# Editing a minibinder against a CheX-like protein

The target was the chemotaxis phosphatase CheX-like domain-containing protein from a candidate division Zixibacteria bacterium.

Target sequence: MDNKRIMEAINETVSNVLEQTAFMFPESIDMASGVAFEDFEYILVKLNFSGDKAGEVKMIMPVDFCAELSANLLGEDIGDVDPEENNFDSAKELLNIVSGQLLVNLFGDEVLFNLTDLEMKKLEEEAFFSIIEGCEYHCCMVDEYPVITIFDLQEITDECQSISS

Starting binder sequence: SEEREATYERGVEILRRISRGEVDEVIDEFLALFREQGFPEVAAAAEARYEAYRREGTPEALRDAERFLKAAMRAFLRGNPARLDRLARQ

Predicted starting complex, target first:
Amino acid sequence: MDNKRIMEAINETVSNVLEQTAFMFPESIDMASGVAFEDFEYILVKLNFSGDKAGEVKMIMPVDFCAELSANLLGEDIGDVDPEENNFDSAKELLNIVSGQLLVNLFGDEVLFNLTDLEMKKLEEEAFFSIIEGCEYHCCMVDEYPVITIFDLQEITDECQSISS
Amino acid sequence: SEEREATYERGVEILRRISRGEVDEVIDEFLALFREQGFPEVAAAAEARYEAYRREGTPEALRDAERFLKAAMRAFLRGNPARLDRLARQ
């Protein structure tokens, strides 16, 4: 799969989902422009997909972005009791929607996927930089928050399936 | 209705323009929409924040005004009058 096509699909999918569900309008950025990533505390949400293809979708977003997302996506007041729990649910819901639509964008609407192992965790600064320095990622700016998406398609090789002698 | 759909599209376009940094160009239409739609307290709160930005002229004051305008429009477009009410009071 061409990485340029993957990045374009992520950009289109994330933009459409945020615009349609949260009325947020992301702007793509040139990563060479020097985003001040250290200004934020991050969470990671991820899931696995399986079917005709298998792989993983991750999103990384600031904790403060999750609060604004929760207010917009779930229709909840930021000042409601236990806003951190609502923020985690909002980030998980965003990942679910993005993942489903991204897979349709890449593979068509006739291919069915199971989405499993939905996880969320807060990231320490070292872990955040280890992730973004170790892979290709898409980043857009949403209300001045960087929102990162990582799509990892598992490749099937004949070597893994042809263990015989 | 056609009137409701036109109001929705108007609100989305205003929000899109705010997101592009065009607050100065759209503030009058923003205030008019909220007054017309029965949310004069939201319009008053938005106007107060916009005027504070105009007095201060700092990037921080602009961001604060933009955040309020966006939050109010998003609550309006989602049909959440309880949230609009809370925004107007903060």

Every structure and outcome here was computed, and none rests on a binding measurement.

## 1. Lys70→Arg

With Lys70→Arg in binder helix 4, predicted binding was stronger than for the starting design. Lysine had formed a salt bridge with target Asp143. Arginine kept that bridge, packed against Asp143 and also paired with neighboring Glu144, probably because its broad guanidinium group could span both carboxylates. This variant became the working design.

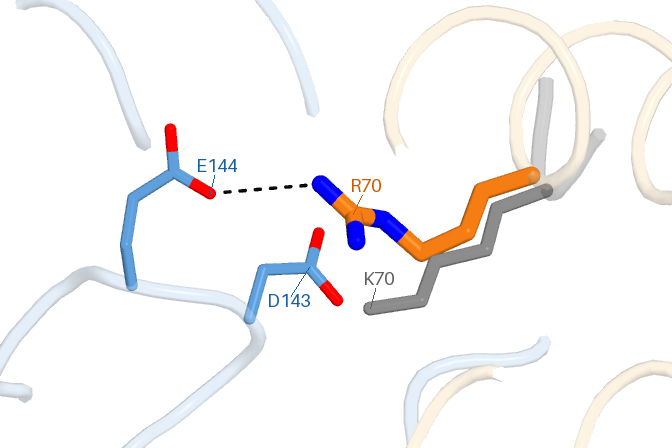
Lys70→Arg beside target Asp143 and Glu144, with the old side chain gray, the new one orange and target residues blue. Each close-up shows one of several predicted models, with close polar atoms joined by dashes; the discussion ignores those that don't recur across predictions.

## 2. Arg20→Lys/Ala32→Ser/Arg70→Lys

Arg20→Lys/Ala32→Ser/Arg70→Lys was inferior to the working design by the score and was discarded. Back as lysine, position 70 bridged only to target Asp143, and binder Arg86 also stopped packing against target Asp77. Lys20 in helix 1 merely grazed target Glu27, while position 32 in helix 2 made no lasting contact. The reversal at 70 was the likeliest cause, given variant 1.

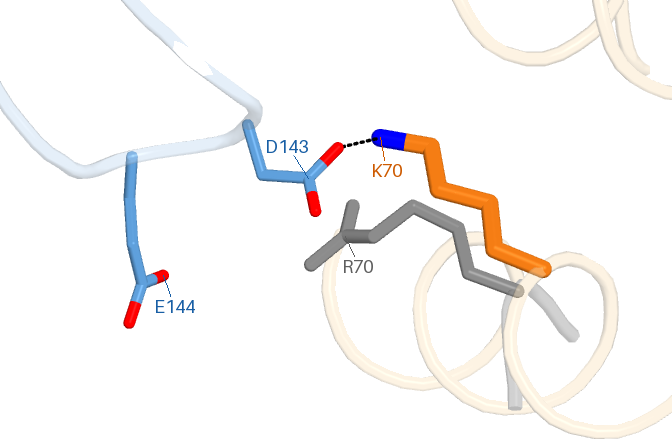
Arg70→Lys beside target Asp143 and Glu144.

## 3. Tyr8→Phe/Arg16→Tyr/Arg70→Tyr

The variant Tyr8→Phe/Arg16→Tyr/Arg70→Tyr was predicted to bind far more weakly and was dropped. It could not be placed reliably on the target, so its contacts were unknown. Beforehand, in helix 1, Tyr8 had touched target Phe23, and Arg16 had paired with target Glu19 while resting on Phe25. Removing the charges of both Arg16 and Arg70 plausibly cost their salt bridges, though no edit was isolated.

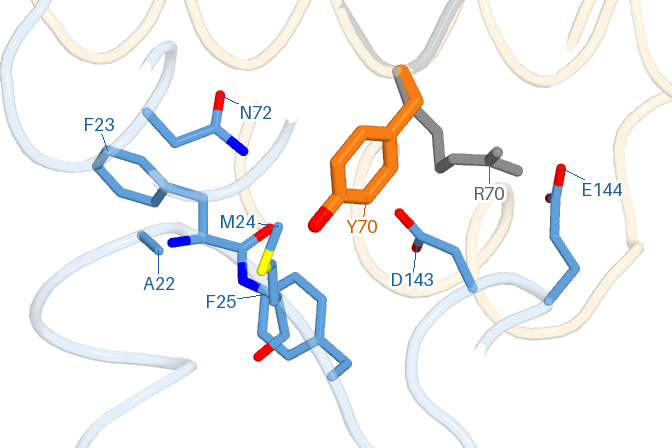
Arg70→Tyr laid onto the earlier design's pose, near target Phe23, Met24, Asp143 and Glu144.

## 4. Gly11→Ala/Arg20→Tyr/Arg78→Met

Gly11→Ala/Arg20→Tyr/Arg78→Met proved superior by the score, and all three edits were carried forward. In helix 4, Arg78 had hydrogen-bonded to the backbone of target Thr21 and Asn72; methionine instead lay against Phe23, a natural partner for a flexible nonpolar chain. Tyr20 brushed target Phe25, Pro26 and Glu27, where arginine had made no lasting contact. Position 11 stayed off the interface, although alanine may have steadied helix 1. The credit could not be divided among them.

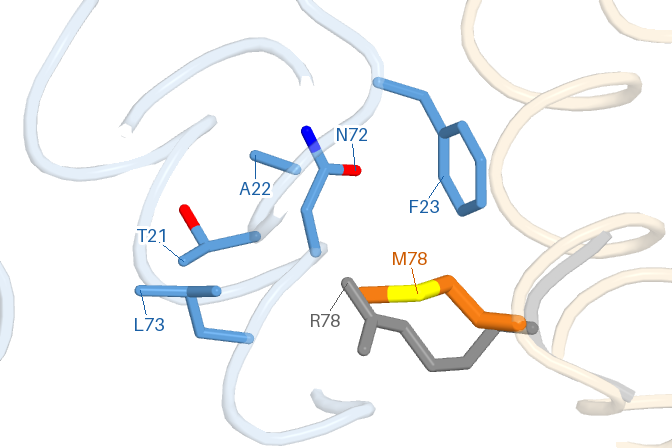
Arg78→Met among target Thr21, Ala22, Phe23, Asn72 and Leu73.

## 5. Tyr8→Phe/Phe30→Tyr

After Tyr8→Phe/Phe30→Tyr, the binder was predicted to bind more tightly, and both edits entered the working design. Tyr8 had by then lost its steady contact with the target, whereas Phe8 packed against target Phe23. Shedding the hydroxyl may have suited that nonpolar surface. Position 30 in helix 2 engaged the target in neither form, but an indirect contribution remained possible.

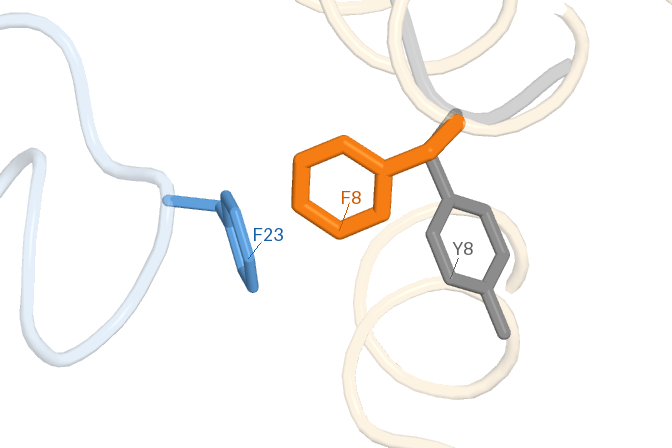
Tyr8→Phe beside target Phe23.

## 6. Arg74→Lys

Arg74→Lys in helix 4 made predicted binding far weaker and was rejected. Arginine had hydrogen-bonded to the backbone of target Phe23, packed against Met24 and Asn72, and paired with Asp143. With lysine, no trustworthy bound arrangement emerged. Since the charge was unchanged, the site apparently depended on arginine's reach, flat shape or multiple hydrogen-bond donors.

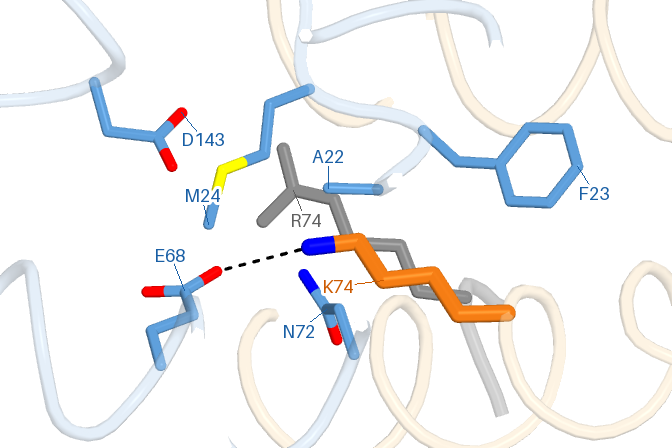
Arg74→Lys among target Phe23, Met24, Asn72 and Asp143.

## 7. Arg70→Gly

By the score, Arg70→Gly was far inferior, so arginine stayed. Glycine lost the salt bridges to target Asp143 and Glu144, and new packing between binder Met78 and target Asn72 did not compensate. Its flexibility may also have loosened helix 4.

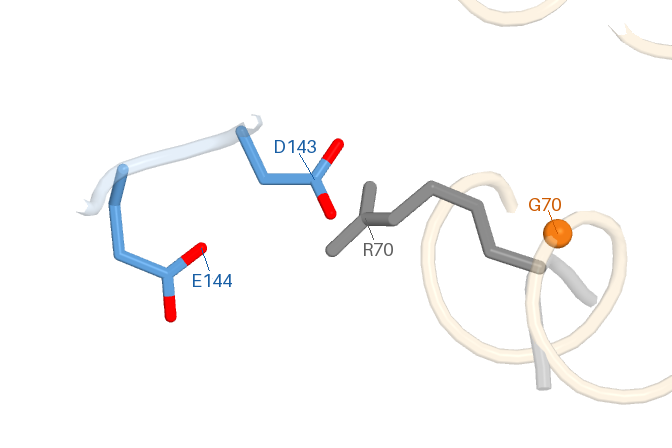
Arg70→Gly beside target Asp143 and Glu144.

## 8. Leu15→Ala/Val23→Ile/Asp85→Ala

Leu15→Ala/Val23→Ile/Asp85→Ala left predicted binding about the same and was not adopted. Leu15 in helix 1 had rested on target Phe23 and Phe25, while alanine scarcely reached Phe25. Binder Tyr20 and Met78 gained packing against target Phe25 and Leu73, respectively, perhaps offsetting the loss, although binder Arg83 gave up its hydrogen bond to target Asn72. Binder positions 23 and 85, in helices 2 and 5, remained outside the interface.

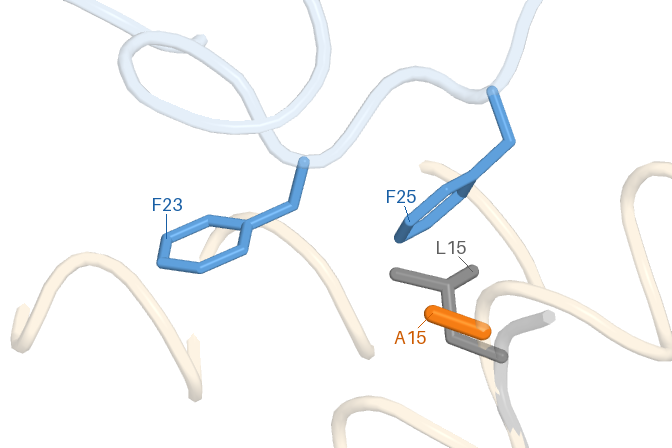
Leu15→Ala beside target Phe23 and Phe25.

## 9. Arg86→Asp

The binder carrying Arg86→Asp in helix 5 was predicted to bind more weakly and was set aside. Arginine had formed salt bridges with target Asp77 and Asp80; aspartate held no contact and was probably repelled by them. Nearby, binder Asn80 lost its hydrogen bond to the backbone of target Gly75, and binder Arg83 lost its contacts with target Ala71 and Asn72.

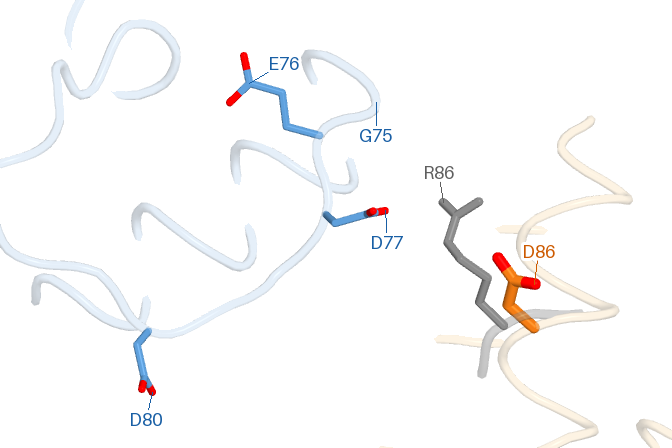
Arg86→Asp near target Gly75, Glu76, Asp77 and Asp80.

## 10. Arg67→Tyr/Asp85→Ala

Predicted binding was far weaker with Arg67→Tyr/Asp85→Ala, and neither edit was kept. Position 67 in helix 4 traded a salt bridge with target Glu144 for packing against target Ile78, and binder Arg74 no longer rested on target Asn72. Asp85→Ala lay off the interface and had been tolerated in variant 8, which pointed to the tyrosine as the likelier cause.

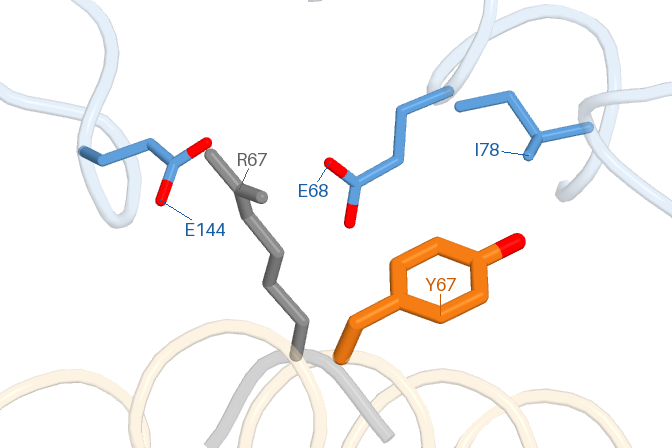
Arg67→Tyr near target Glu68, Ile78 and Glu144.

## 11. Leu33→Phe/Ala44→Asp

Leu33→Phe/Ala44→Asp was about level by the score, leaving the working design unchanged. These positions, in binder helices 2 and 3, had no persistent target contact before or after, which probably explained why added bulk and charge mattered little.

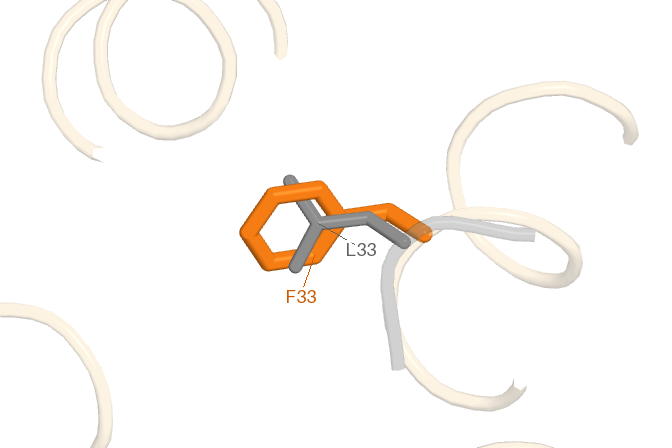
Leu33→Phe, with no target residue close enough to draw.

## 12. Glu5→Gln/Asp85→Ala

With Glu5→Gln/Asp85→Ala, the binder was predicted to bind about as tightly as before, and the edits were not retained. Both removed a negative charge outside the interface, in helices 1 and 5. Binder Met78 gained contact with target Leu73, while binder Asn80 and Arg83 lost their hydrogen bonds to target Gly75 and Asn72, suggesting that those bonds were dispensable.

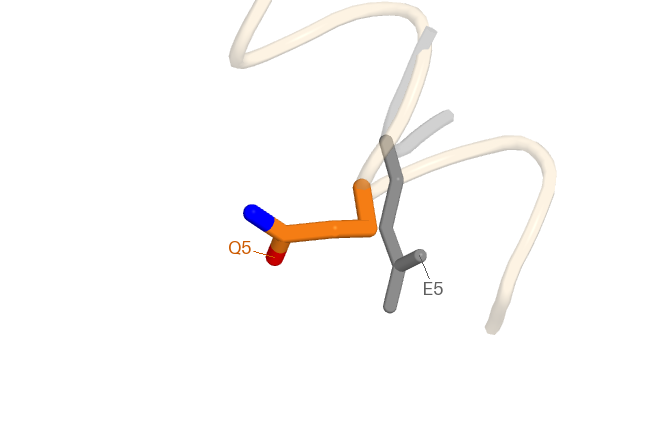
Glu5→Gln, with no target residue within drawing range.

## 13. Arg67→Thr/Asn80→His/Arg86→Tyr

Arg67→Thr/Asn80→His/Arg86→Tyr hardly changed predicted binding, so the working design stood. Thr67 lost the bridge to target Glu144, and Tyr86 kept packing against target Asp77 without arginine's salt bridges. In the binder's loop, His80 still touched target Gly75 but hydrogen-bonded to the backbone of Asn72 instead. Binder Met78 gained packing against target Leu73, and binder Arg83 exchanged its bond to target Asn72 for contact with Gly75.

The new packing may have balanced the lost bridges. If so, variants 9 and 10 perhaps reflected the residues introduced as much as the arginines removed.

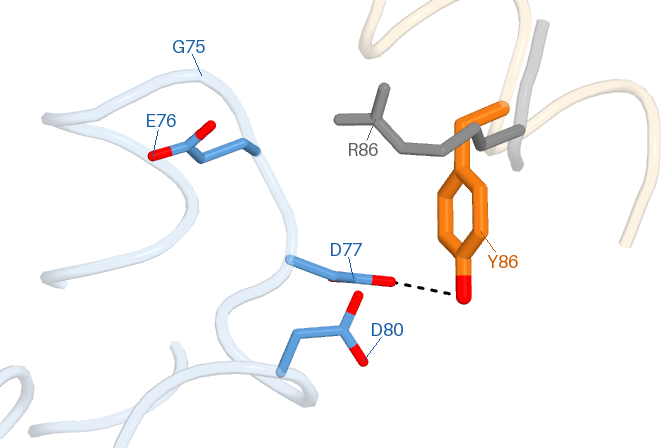
Arg86→Tyr near target Gly75, Glu76, Asp77 and Asp80.

## 14. Leu15→Phe

Leu15→Phe was far inferior by the score and was discarded. Leucine had fitted against target Phe23 and Phe25, but phenylalanine yielded no dependable model of the complex. Because alanine had been tolerated here in variant 8, albeit with other edits, crowding by the larger, rigid ring was a reasonable inference.

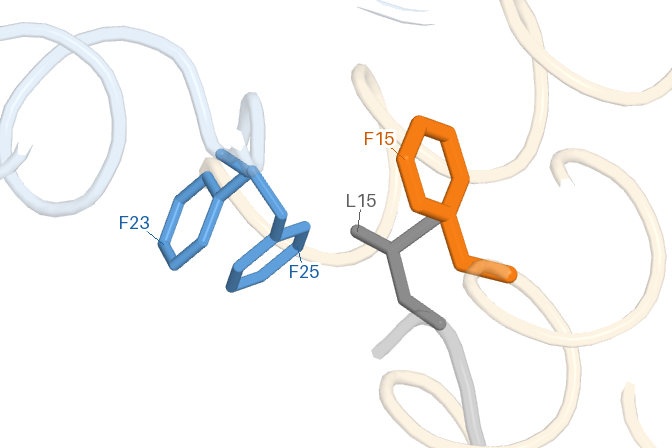
Leu15→Phe beside target Phe23 and Phe25.

## 15. Ala71→Ser/Arg74→Tyr

The helix 4 variant Ala71→Ser/Arg74→Tyr was predicted to bind far more weakly and was not kept. Its placement on the target was uncertain. Binder Ala71 had made no steady contact, whereas Arg74 had linked target Asp143 with the Phe23 backbone. Tyrosine could not supply that salt bridge, and variant 6 also implicated position 74, though serine could have contributed.

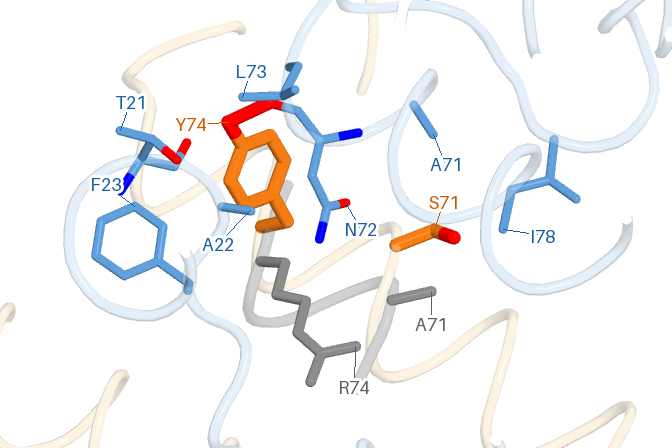
Ala71→Ser/Arg74→Tyr near target Thr21, Phe23, Asn72 and Leu73.

## 16. Arg10→Lys/Glu51→Arg/Asp85→Glu

Predicted binding was essentially unchanged by Arg10→Lys/Glu51→Arg/Asp85→Glu, which was not carried forward. None of these positions, in helices 1, 3 and 5, engaged the target in either form. Binder Met78 and Arg83 gained packing against target Leu73 and Gly75, respectively, while Arg83 lost its bond to target Asn72, with little apparent net effect.

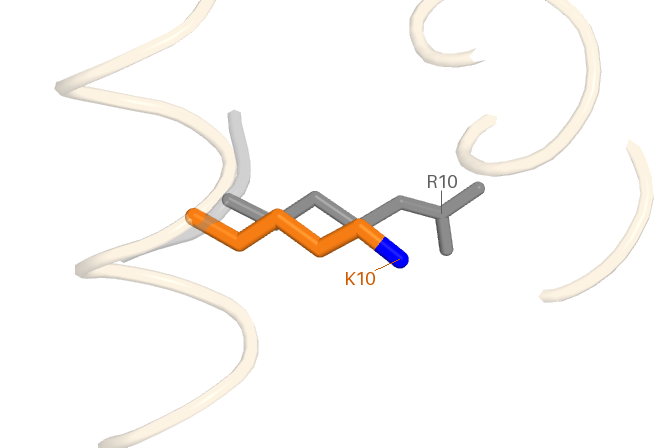
Arg10→Lys, with no target residue near enough to show.

## The final design and what the target favored

The best design was variant 5, far superior to the start by the score and with a confidently predicted interface. It carried Tyr8→Phe/Gly11→Ala/Arg20→Tyr/Phe30→Tyr/Lys70→Arg/Arg78→Met.

Final binder sequence: SEEREATFERAVEILRRISYGEVDEVIDEYLALFREQGFPEVAAAAEARYEAYRREGTPEALRDAERFLRAAMRAFLMGNPARLDRLARQ

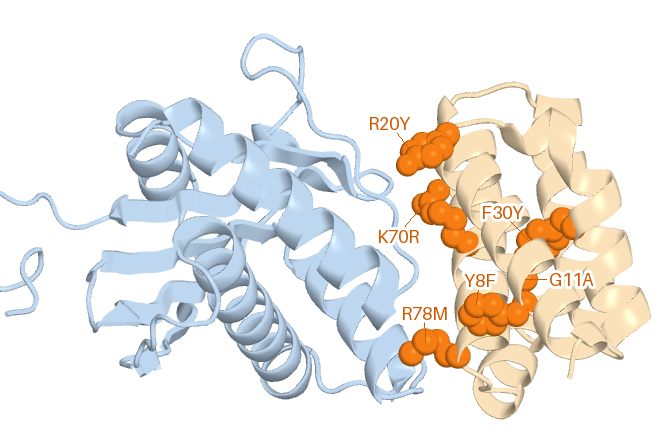
The final complex, with the target pale blue, the binder pale orange and side chains that differ from the start as orange spheres.

The predictions most clearly favored arginine at binder positions 70 and 74. Arg70 spanned target Asp143 and Glu144, while Arg74 tied Asp143 to the loop bearing target Phe23. Even lysine was inferior at both, especially at 74.

Around target Phe23 and Phe25, the predictions favored a largely nonpolar surface, supplied by binder Phe8, Val12, Leu15, Leu77 and Met78 and edged by Arg16, Ser19 and Tyr20. Phe8, Tyr20 and Met78 arrived with other edits, so their individual value remained uncertain. Binder Arg67 and Arg86 met further target carboxylates, but threonine and tyrosine, respectively, were tolerated there alongside His80.

The predictions argued against replacing Arg70 or Arg74, enlarging Leu15 to phenylalanine, putting an acid at 86 and, probably, placing tyrosine at 67.